# A nanobody against archaeal sulfopyruvate decarboxylase

The surface that this nanobody covered on sulfopyruvate decarboxylase, an enzyme from Archaea, consisted of helices and adjoining loops. It mixed acidic and basic side chains with exposed aliphatic ones. All structures and outcomes here were computed, so statements about binding describe predicted interface quality and were not tested by experiment.

Target sequence: MKRVDILRVVLRVAVETKGFIISNIGFTSRELYHIGDRDANFYMLGSMGMCGSIALGLAVSLPAKKIIAIEGDGSILMNLGSLATAANIAPANLTILIVDNEAHSSTGFQPTFTAGVTDLAAVAEGAGIKDVATVHDVNELESKLSDALRSDNLTLIVAKSEKSWEDVPVIDLDPVKIKNRFISALRADSEE

Starting nanobody: QVQLQESGGGLVQAGGSLRLSCAASGSISLINEMGWYRQAPGKQRELLASITINGPIYYADSVKDRFTISRDNAKNTVYLQINSLKPEDTAVYYCNSLIFLPSGTAAAYWGQGTQVTVSS

Here is the predicted structure of the unmutated complex.
């Protein structure tokens, strides 16, 4: 799968389920912004490896909201301990999606350990996450992600991606505006 | 109120072609994405093709060389040209769109579906 096709599925499912997206630094956020920006998208502009931790905090604080974290394999490998934390808290409203292209796409496609011997789905299971899946195509992803957003379980999905990116501009949006509109969107959605 | 209206389905012989259309109408600020799904009896719905206003076109591997998606922005309409049809392509074909409303919210909309039947 191309990362842009993964991100389109995530955006569609998030809109259909009223989900909130926390998106990893770099090309993931730049591509998501280009594909379809909305107030319920939060783009990480720094702190590689923190996307899942921020999403976890939101899921705990806002149990009625559906939270989707989009991580890269390189980012999650920098903070594997976050998987153990997520597994032990197990918020029912969190879905973690790892875009695994076996490279650090935000740093020019340097190989990650998943190009070698590291299996992130196996690590997540070993950390205690009970609902883990690996998907290789868009229809598998849409099915698994839709099921995760309808379930009452923490779910982690590893989406196998090609080593590619779209030539998209950097996000031309004030980080303070990104934060403020996201907070406003979290508060305004009162339908459950 | 936003509505999606599909047309162009029908009965066709194997090897034939159809052109499906989906027109979006109503109070729309922006059509972000339009796409085509199908669902055959007893099978799960599958995404076939999609086109965004700003991004590349997606095709499922099962249809990549036979189906072509296109968009007429002036008419808020997406087309799916379906060529070299096989009996296995028999399904209900659904249009889906991700649309931004004037209120600033985004929503996903589905058409009612159009039947495509491919005879041998």
């Amino acid at each position: 799968m191309k990362r842009v096709d993964i991100l389109r599925v995530v955006l569609r499912v998030a809109v259909e389920t009223k989900g909130f997206i926390i998106s990893n630094i770099g090309f993931t956020s730049r591509e998501l912004y280009h594909i379809g920006d909305r107030d319920a998208n939060f783009y990480m502009l720094g702190s590689m490896g923190m996307c899942g931790s921020i999403a976890l905090g939101l899921a705990v604080s806002l149990p009625a909201k559906k939270i989707i974290a989009i991580e890269g394999d390189g980012s999650i490998l920098m903070n594997l301990g976050s998987l153990a934390t997520a597994a032990n808290i197990a918020p029912a409203n969190l879905t973690i999606l790892i875009v695994d292209n076996e490279a650090h796409s935000s740093t020019g496609f340097q190989p990650t350990f998943t190009a070698g011997v590291t299996d992130l789905a196996a690590v997540a299971e070993g950390a205690g996450i009970k609902d883990v899946a690996t998907v290789h195509d868009v229809n598998e992803l849409e099915s698994k992600l839709s099921d995760a957003l309808r379930s009452d379980n923490l779910t982690l999905i590893v989406a196998k991606s090609e080593k590619s990116w779209e030539d998209v501009p950097v996000i031309d949006l004030d980080p303070v505006k990104i934060k403020n509109r996201f907070i406003s969107a979290l508060r305004a959605d009162s339908e459950e | 109120q936003v509505q999606l209206q599909e047309s162009g389905g029908g009965l066709v012989q194997a090897g034939g072609s159809l052109r499906l259309s989906c027109a979006a109408s109503g109070s729309i600020s922006l059509i972000n994405e339009m796409g085509w799904y199908r669902q055959a009896p007893g099978k799960q719905r599958e995404l076939l093709a999609s086109i965004t206003i700003n991004g590349p076109i997606y095709y499922a591997d099962s249809v990549k060389d036979r189906f072509t998606i296109s968009r007429d922005n002036a008419k808020n309409t997406v087309y799916l040209q379906i060529n070299s049809l096989k009996p296995e392509d028999t399904a209900v074909y659904y249009c889906n769109s991700l649309i931004f409303l004037p209120s600033g919210t985004a929503a996903a909309y589905w058409g009612q579906g159009t039947q495509v039947t491919v005879s041998s």

Residues were numbered sequentially along each chain, without an antibody numbering scheme. In the starting model, the binder's CDR1 and CDR2 met target R8, R12, H34 and I35, while CDR3 lay against target L11, V15, E16 and D37. The framework also took part, reaching target N139 and E142. Each step made one replacement in the parent sequence, meaning the best design up to that point, and was judged against it.

## Step 1: Y58E

Y58E, in CDR2, was predicted to destabilize the complex. The tyrosine had rested against target D5 and V138, whereas the glutamate variant could not be placed reliably. Losing the ring and bringing a negative charge near D5 could both have contributed.

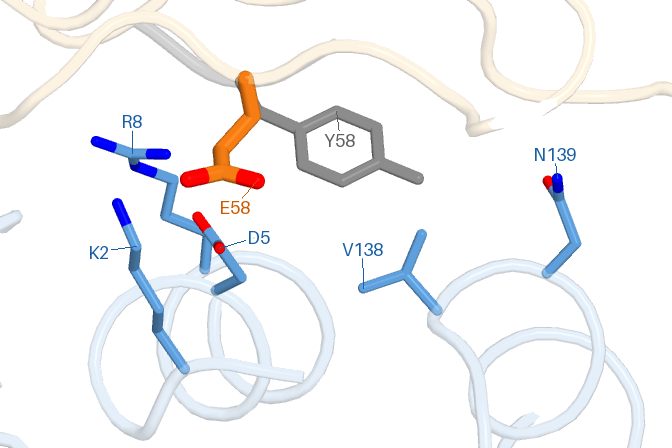
Y58E near target D5, R8 and V138, with the old side chain in gray, the new one in orange and target residues in blue. Only one of the repeated predictions is pictured each time, with dashes for its possible hydrogen bonds; the text goes by what most predictions agree on, which may be fewer bonds.

## Step 2: E33L

The CDR1 replacement E33L gave a predicted loss. Glutamate had formed a salt bridge with target R12, and with leucine no dependable binding arrangement emerged. A hydrocarbon side chain probably made a poor neighbor for this positively charged part of the helix.

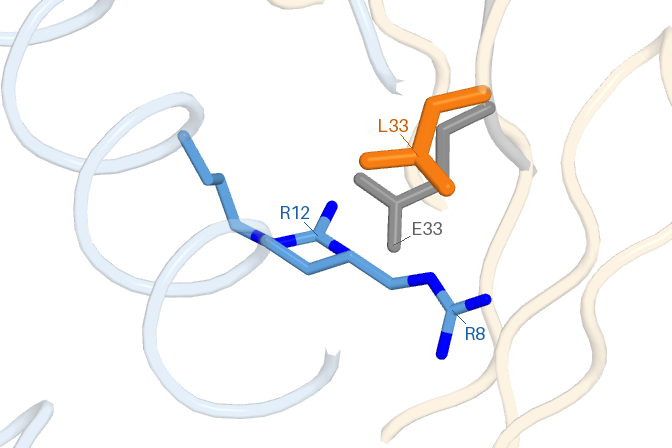
E33L beside target R8 and R12.

## Step 3: A108S

A108S, in CDR3, was predicted to stabilize the complex. Serine kept alanine's contact with target E16 and added a hydrogen bond to it. Pairing a small hydroxyl with a carboxylate plausibly explained the gain, even though the salt bridge from binder E33 to target R12 disappeared. S108 entered the parent sequence.

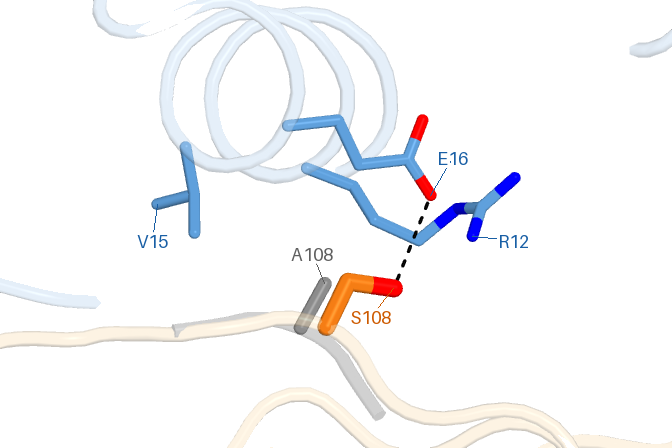
A108S with target R12, V15 and E16.

## Step 4: S108H

A large predicted loss followed S108H. The serine had nestled against target E16 and hydrogen-bonded to it, but the histidine variant had no trustworthy placement. Histidine can also donate a hydrogen bond, so the likelier difficulty was fitting its ring so close to the helix.

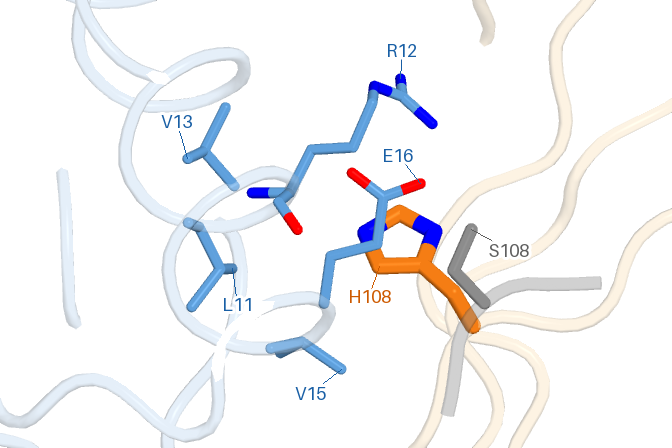
S108H alongside target R12, V15 and E16.

## Step 5: M34R

M34R, in CDR1, produced a predicted gain and was carried forward. Neither methionine nor arginine touched the target consistently. Elsewhere, binder Q44 gained a hydrogen bond to target S143, and binder F100 settled against target L11 and G36. Binder Y37 lost its hydrogen bond to target E142, and binder L98 left target L11. The benefit seemed indirect, and the contacts did not reveal its cause.

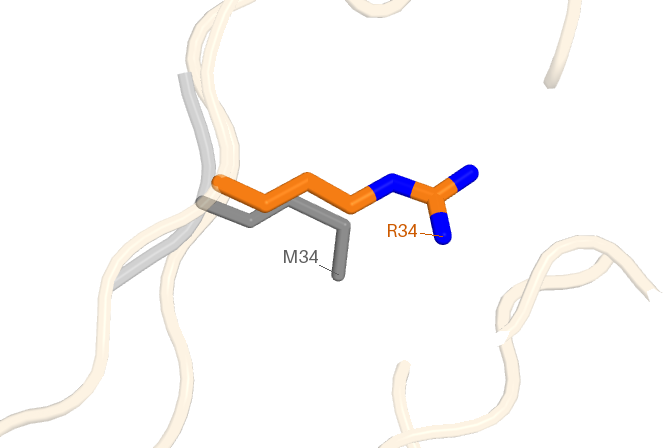
M34R, with no target residue near enough to be drawn.

## Step 6: Y58R

Y58R was predicted to destabilize the complex severely. The tyrosine's packing against target D5 and V138 gave way to an uncertain model. Although arginine could in principle pair with D5, a complementary charge apparently could not substitute for the broad aromatic surface.

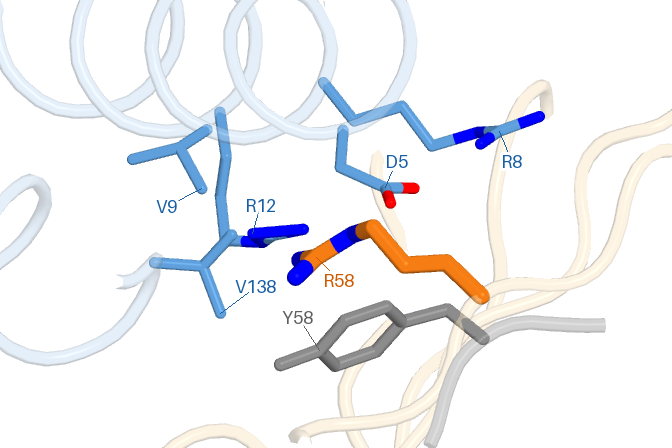
Y58R among target D5, R8, R12 and V138.

## Step 7: S108A

Restoring alanine with S108A brought a large predicted loss. Contact with target E16 survived, but the hydrogen bond did not. Binder Y37 shifted its packing from target R12 to E142, and binder L98 and F100 lost contact with target R12 and L11, respectively. New hydrogen bonds from binder Y37 to target E142 and binder N96 to target R12 did not compensate. Together with step 3, this pointed to the value of the serine hydroxyl.

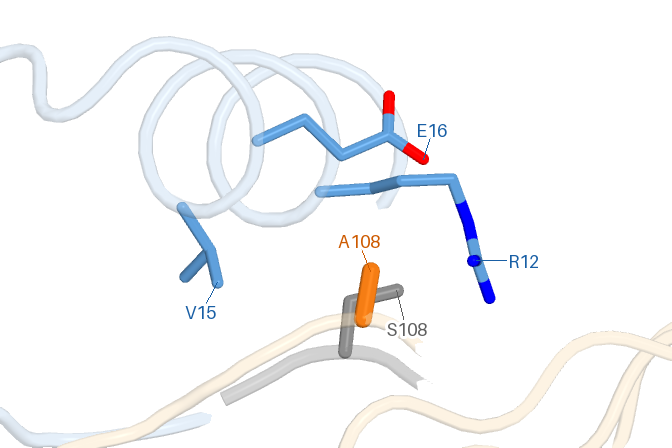
S108A facing target R12, V15 and E16.

## Step 8: N32L

For N32L, in CDR1, the predicted loss was large. Asparagine had hydrogen-bonded to the backbone of target I35, and the leucine variant found no convincing orientation. Leucine is similar in size but lacks the amide, which suggested that polarity mattered here.

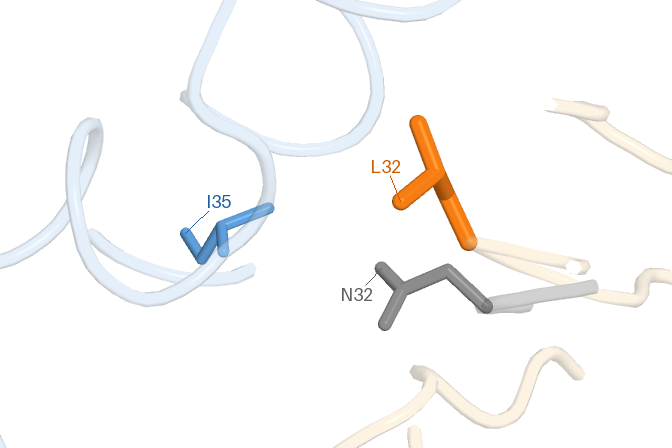
N32L next to target I35.

## Step 9: N32Y

N32Y was predicted to destabilize the complex strongly. It removed the amide that had bonded to the backbone of target I35 and left the binding geometry unresolved. Tyrosine can donate a hydrogen bond, but its hydroxyl, at the far end of a rigid ring, probably could not occupy the same spot.

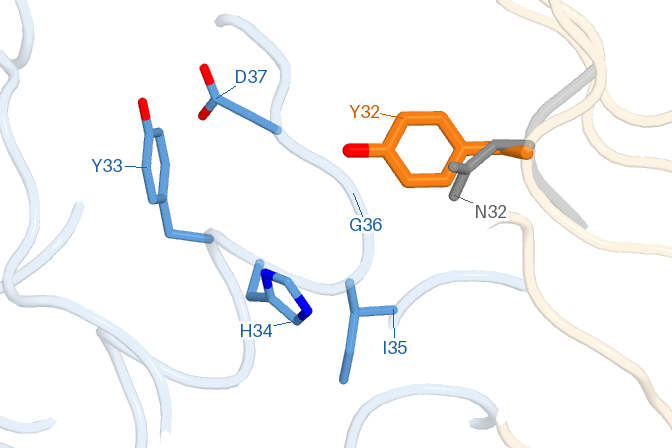
N32Y laid onto the parent's pose, near target H34, I35, G36 and D37.

## Step 10: L98E

The CDR3 replacement L98E caused a steep predicted loss. Leucine had lain against target R12 and V15, while the glutamate variant gave no reliable complex. A salt bridge to R12 was chemically conceivable, but burying a carboxylate beside V15 would probably have been costly.

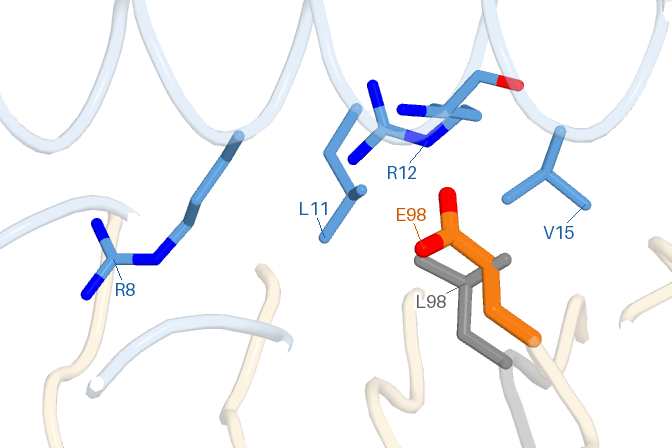
L98E with target R8, L11, R12 and V15.

## Step 11: F100L

F100L, in CDR3, led to a large predicted loss. Phenylalanine had covered target L11 and G36, whereas leucine only grazed target D37. The backbone hydrogen bond between binder G104 and target D39 also vanished, suggesting that the ring helped position the loop. Binder N54 gained a hydrogen bond to target H34 and binder L98 reached target L11, without making up the difference.

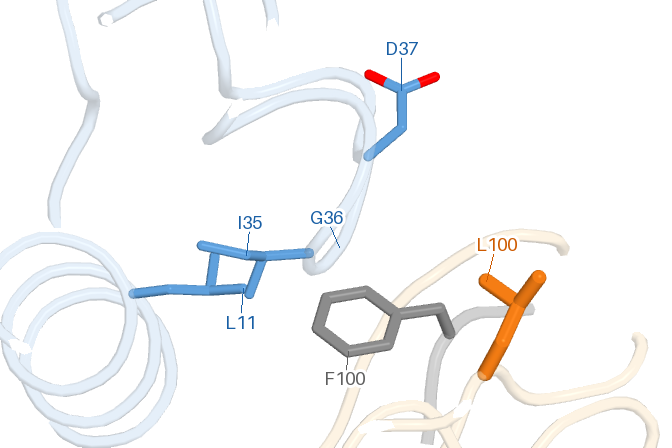
F100L near target L11, G36 and D37.

## Step 12: Y58H

With Y58H, the complex was predicted to be greatly destabilized. Tyrosine had spanned target D5 and V138, but the histidine variant could not be positioned with confidence. Aromatic character alone seemed insufficient, perhaps because the smaller, more polar ring offered less surface to V138.

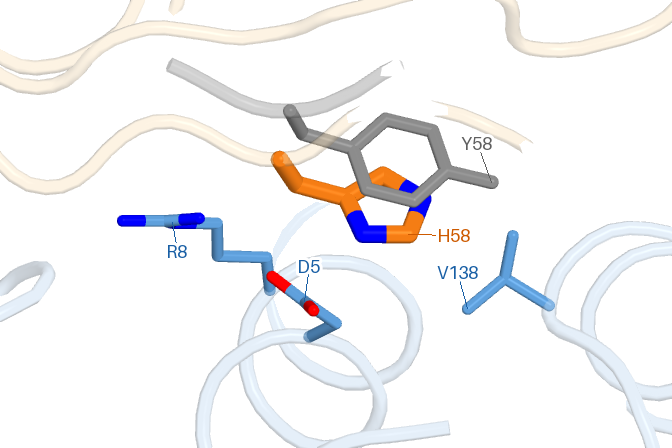
Y58H beside target D5, R8 and V138.

## Step 13: F100W

F100W resulted in a heavy predicted loss. Phenylalanine's packing against target L11 and G36 became glancing contact with L11, D37 and R38. Binder L98 picked up target L11, but binder Y37 stopped packing against target R12, and binder Q44 and G104 lost their hydrogen bonds to target S143 and D39. The larger ring may have been too bulky to seat properly.

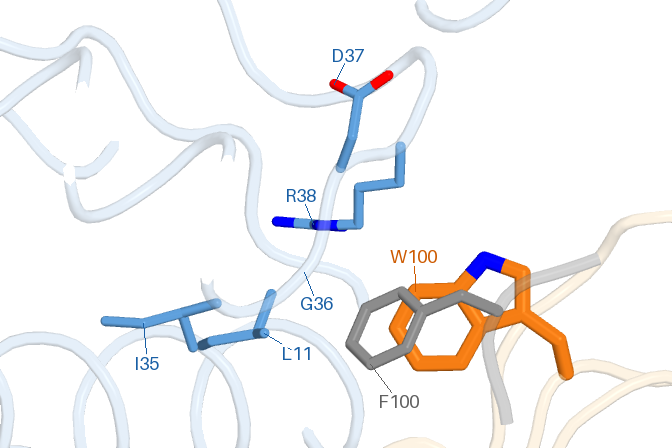
F100W among target L11, G36, D37 and R38.

## Step 14: F100V

F100V was predicted to destabilize the complex sharply. Valine made no lasting contact with the target, probably being too short to bridge L11 and G36. Binder E33 and L98 gained packing against target R8 and L11, while the hydrogen bonds from binder Q44 and G104 disappeared. Every replacement of F100 thus cost the backbone bond to target D39, consistent with a need for phenylalanine's particular shape.

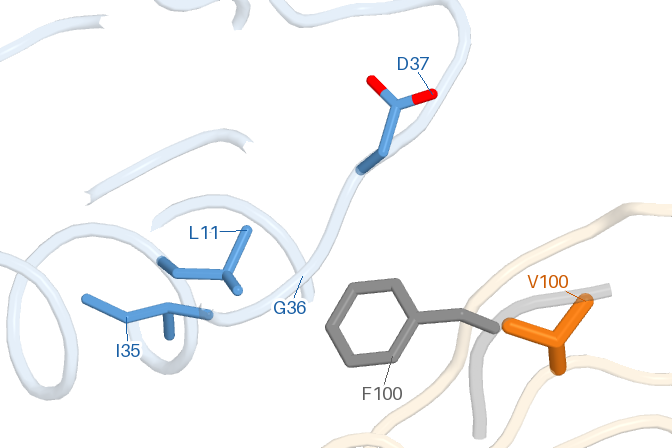
F100V with target L11, I35, G36 and D37.

## Step 15: L98I

L98I gave a large predicted loss. Isoleucine touched target R12 and V15 as leucine had, so its own contacts did not explain the result. Binder N96 gained a hydrogen bond to target R12, but binder F100, G104 and A106 lost their respective contacts with target L11, D39 and R38. Branching closer to the backbone may have shifted the rest of CDR3.

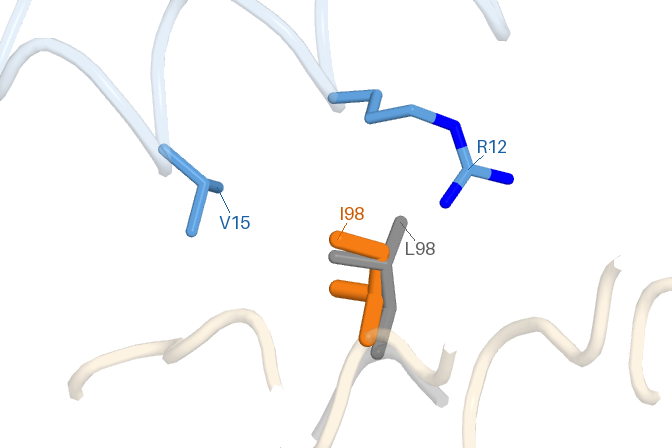
L98I against target R12 and V15.

## Step 16: E33D

E33D was predicted to stabilize the complex and joined the parent sequence. By this stage, glutamate only brushed target R8 and R12. Aspartate packed against R8 and formed a salt bridge with it. Shortening the side chain by one methylene apparently put the same charge in a better place.

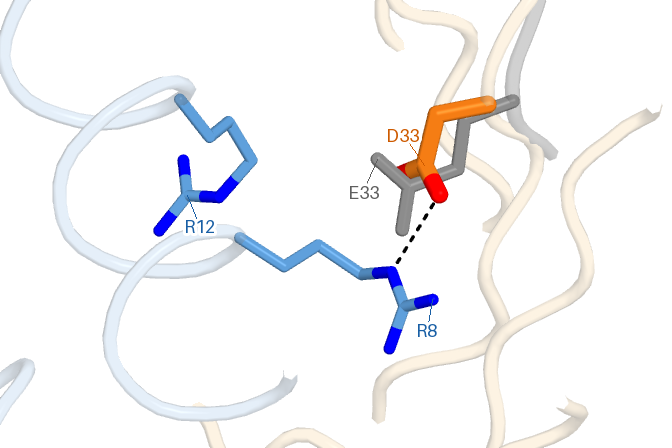
E33D near target R8 and R12.

## Step 17: P56L

P56L, in CDR2, yielded a predicted gain and was kept. Proline had contacted target V4 and E166, with its backbone hydrogen-bonded to target R8. Leucine retained only the E166 contact, while binder S50 gained a hydrogen bond to R8. Releasing proline's backbone constraint may have let CDR2 settle differently around that arginine.

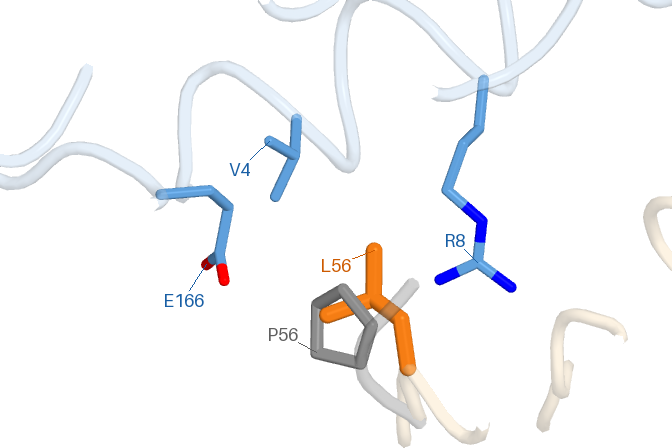
P56L with target V4, R8 and E166.

## What this target wants from a binder

The best design carried E33D/M34R/P56L/A108S and showed a large predicted gain over the start, with a confidently modelled interface.

Final nanobody: QVQLQESGGGLVQAGGSLRLSCAASGSISLINDRGWYRQAPGKQRELLASITINGLIYYADSVKDRFTISRDNAKNTVYLQINSLKPEDTAVYYCNSLIFLPSGTAASYWGQGTQVTVSS

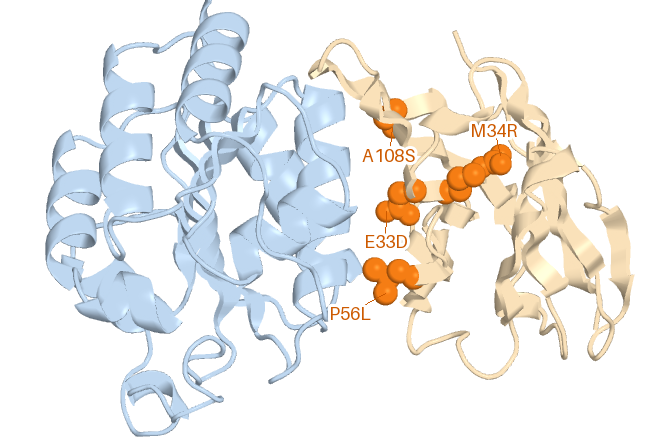
The whole final complex, with the target in pale blue, the binder in pale orange and side chains that differ from the start as orange spheres.

The predictions favored short polar side chains facing the charged helix: aspartate at binder position 33 for target R8, and serine at 108 for target E16. Packing depended on exact shape, with binder Y58 against target D5 and V138, binder L98 against target R12 and V15, and binder F100 against target L11 and G36. Arginine at binder position 34 and leucine at 56 were also preferred, possibly for indirect reasons. Binder N32 outperformed both alternatives, although its hydrogen bond was not among the final contacts.

The binder's framework supplied further polar contacts, none tested by replacement: Y37 with target R12, Q44 with target S143, R45 with target E142, the L47 backbone with target N139, and W110 with target E16.

Within the binder, the predictions argued against charged residues or histidine at 58, glutamate or isoleucine at 98, and leucine at 32 or 33. They likewise disfavored tyrosine at 32 and every tested change in size at 100 or 108.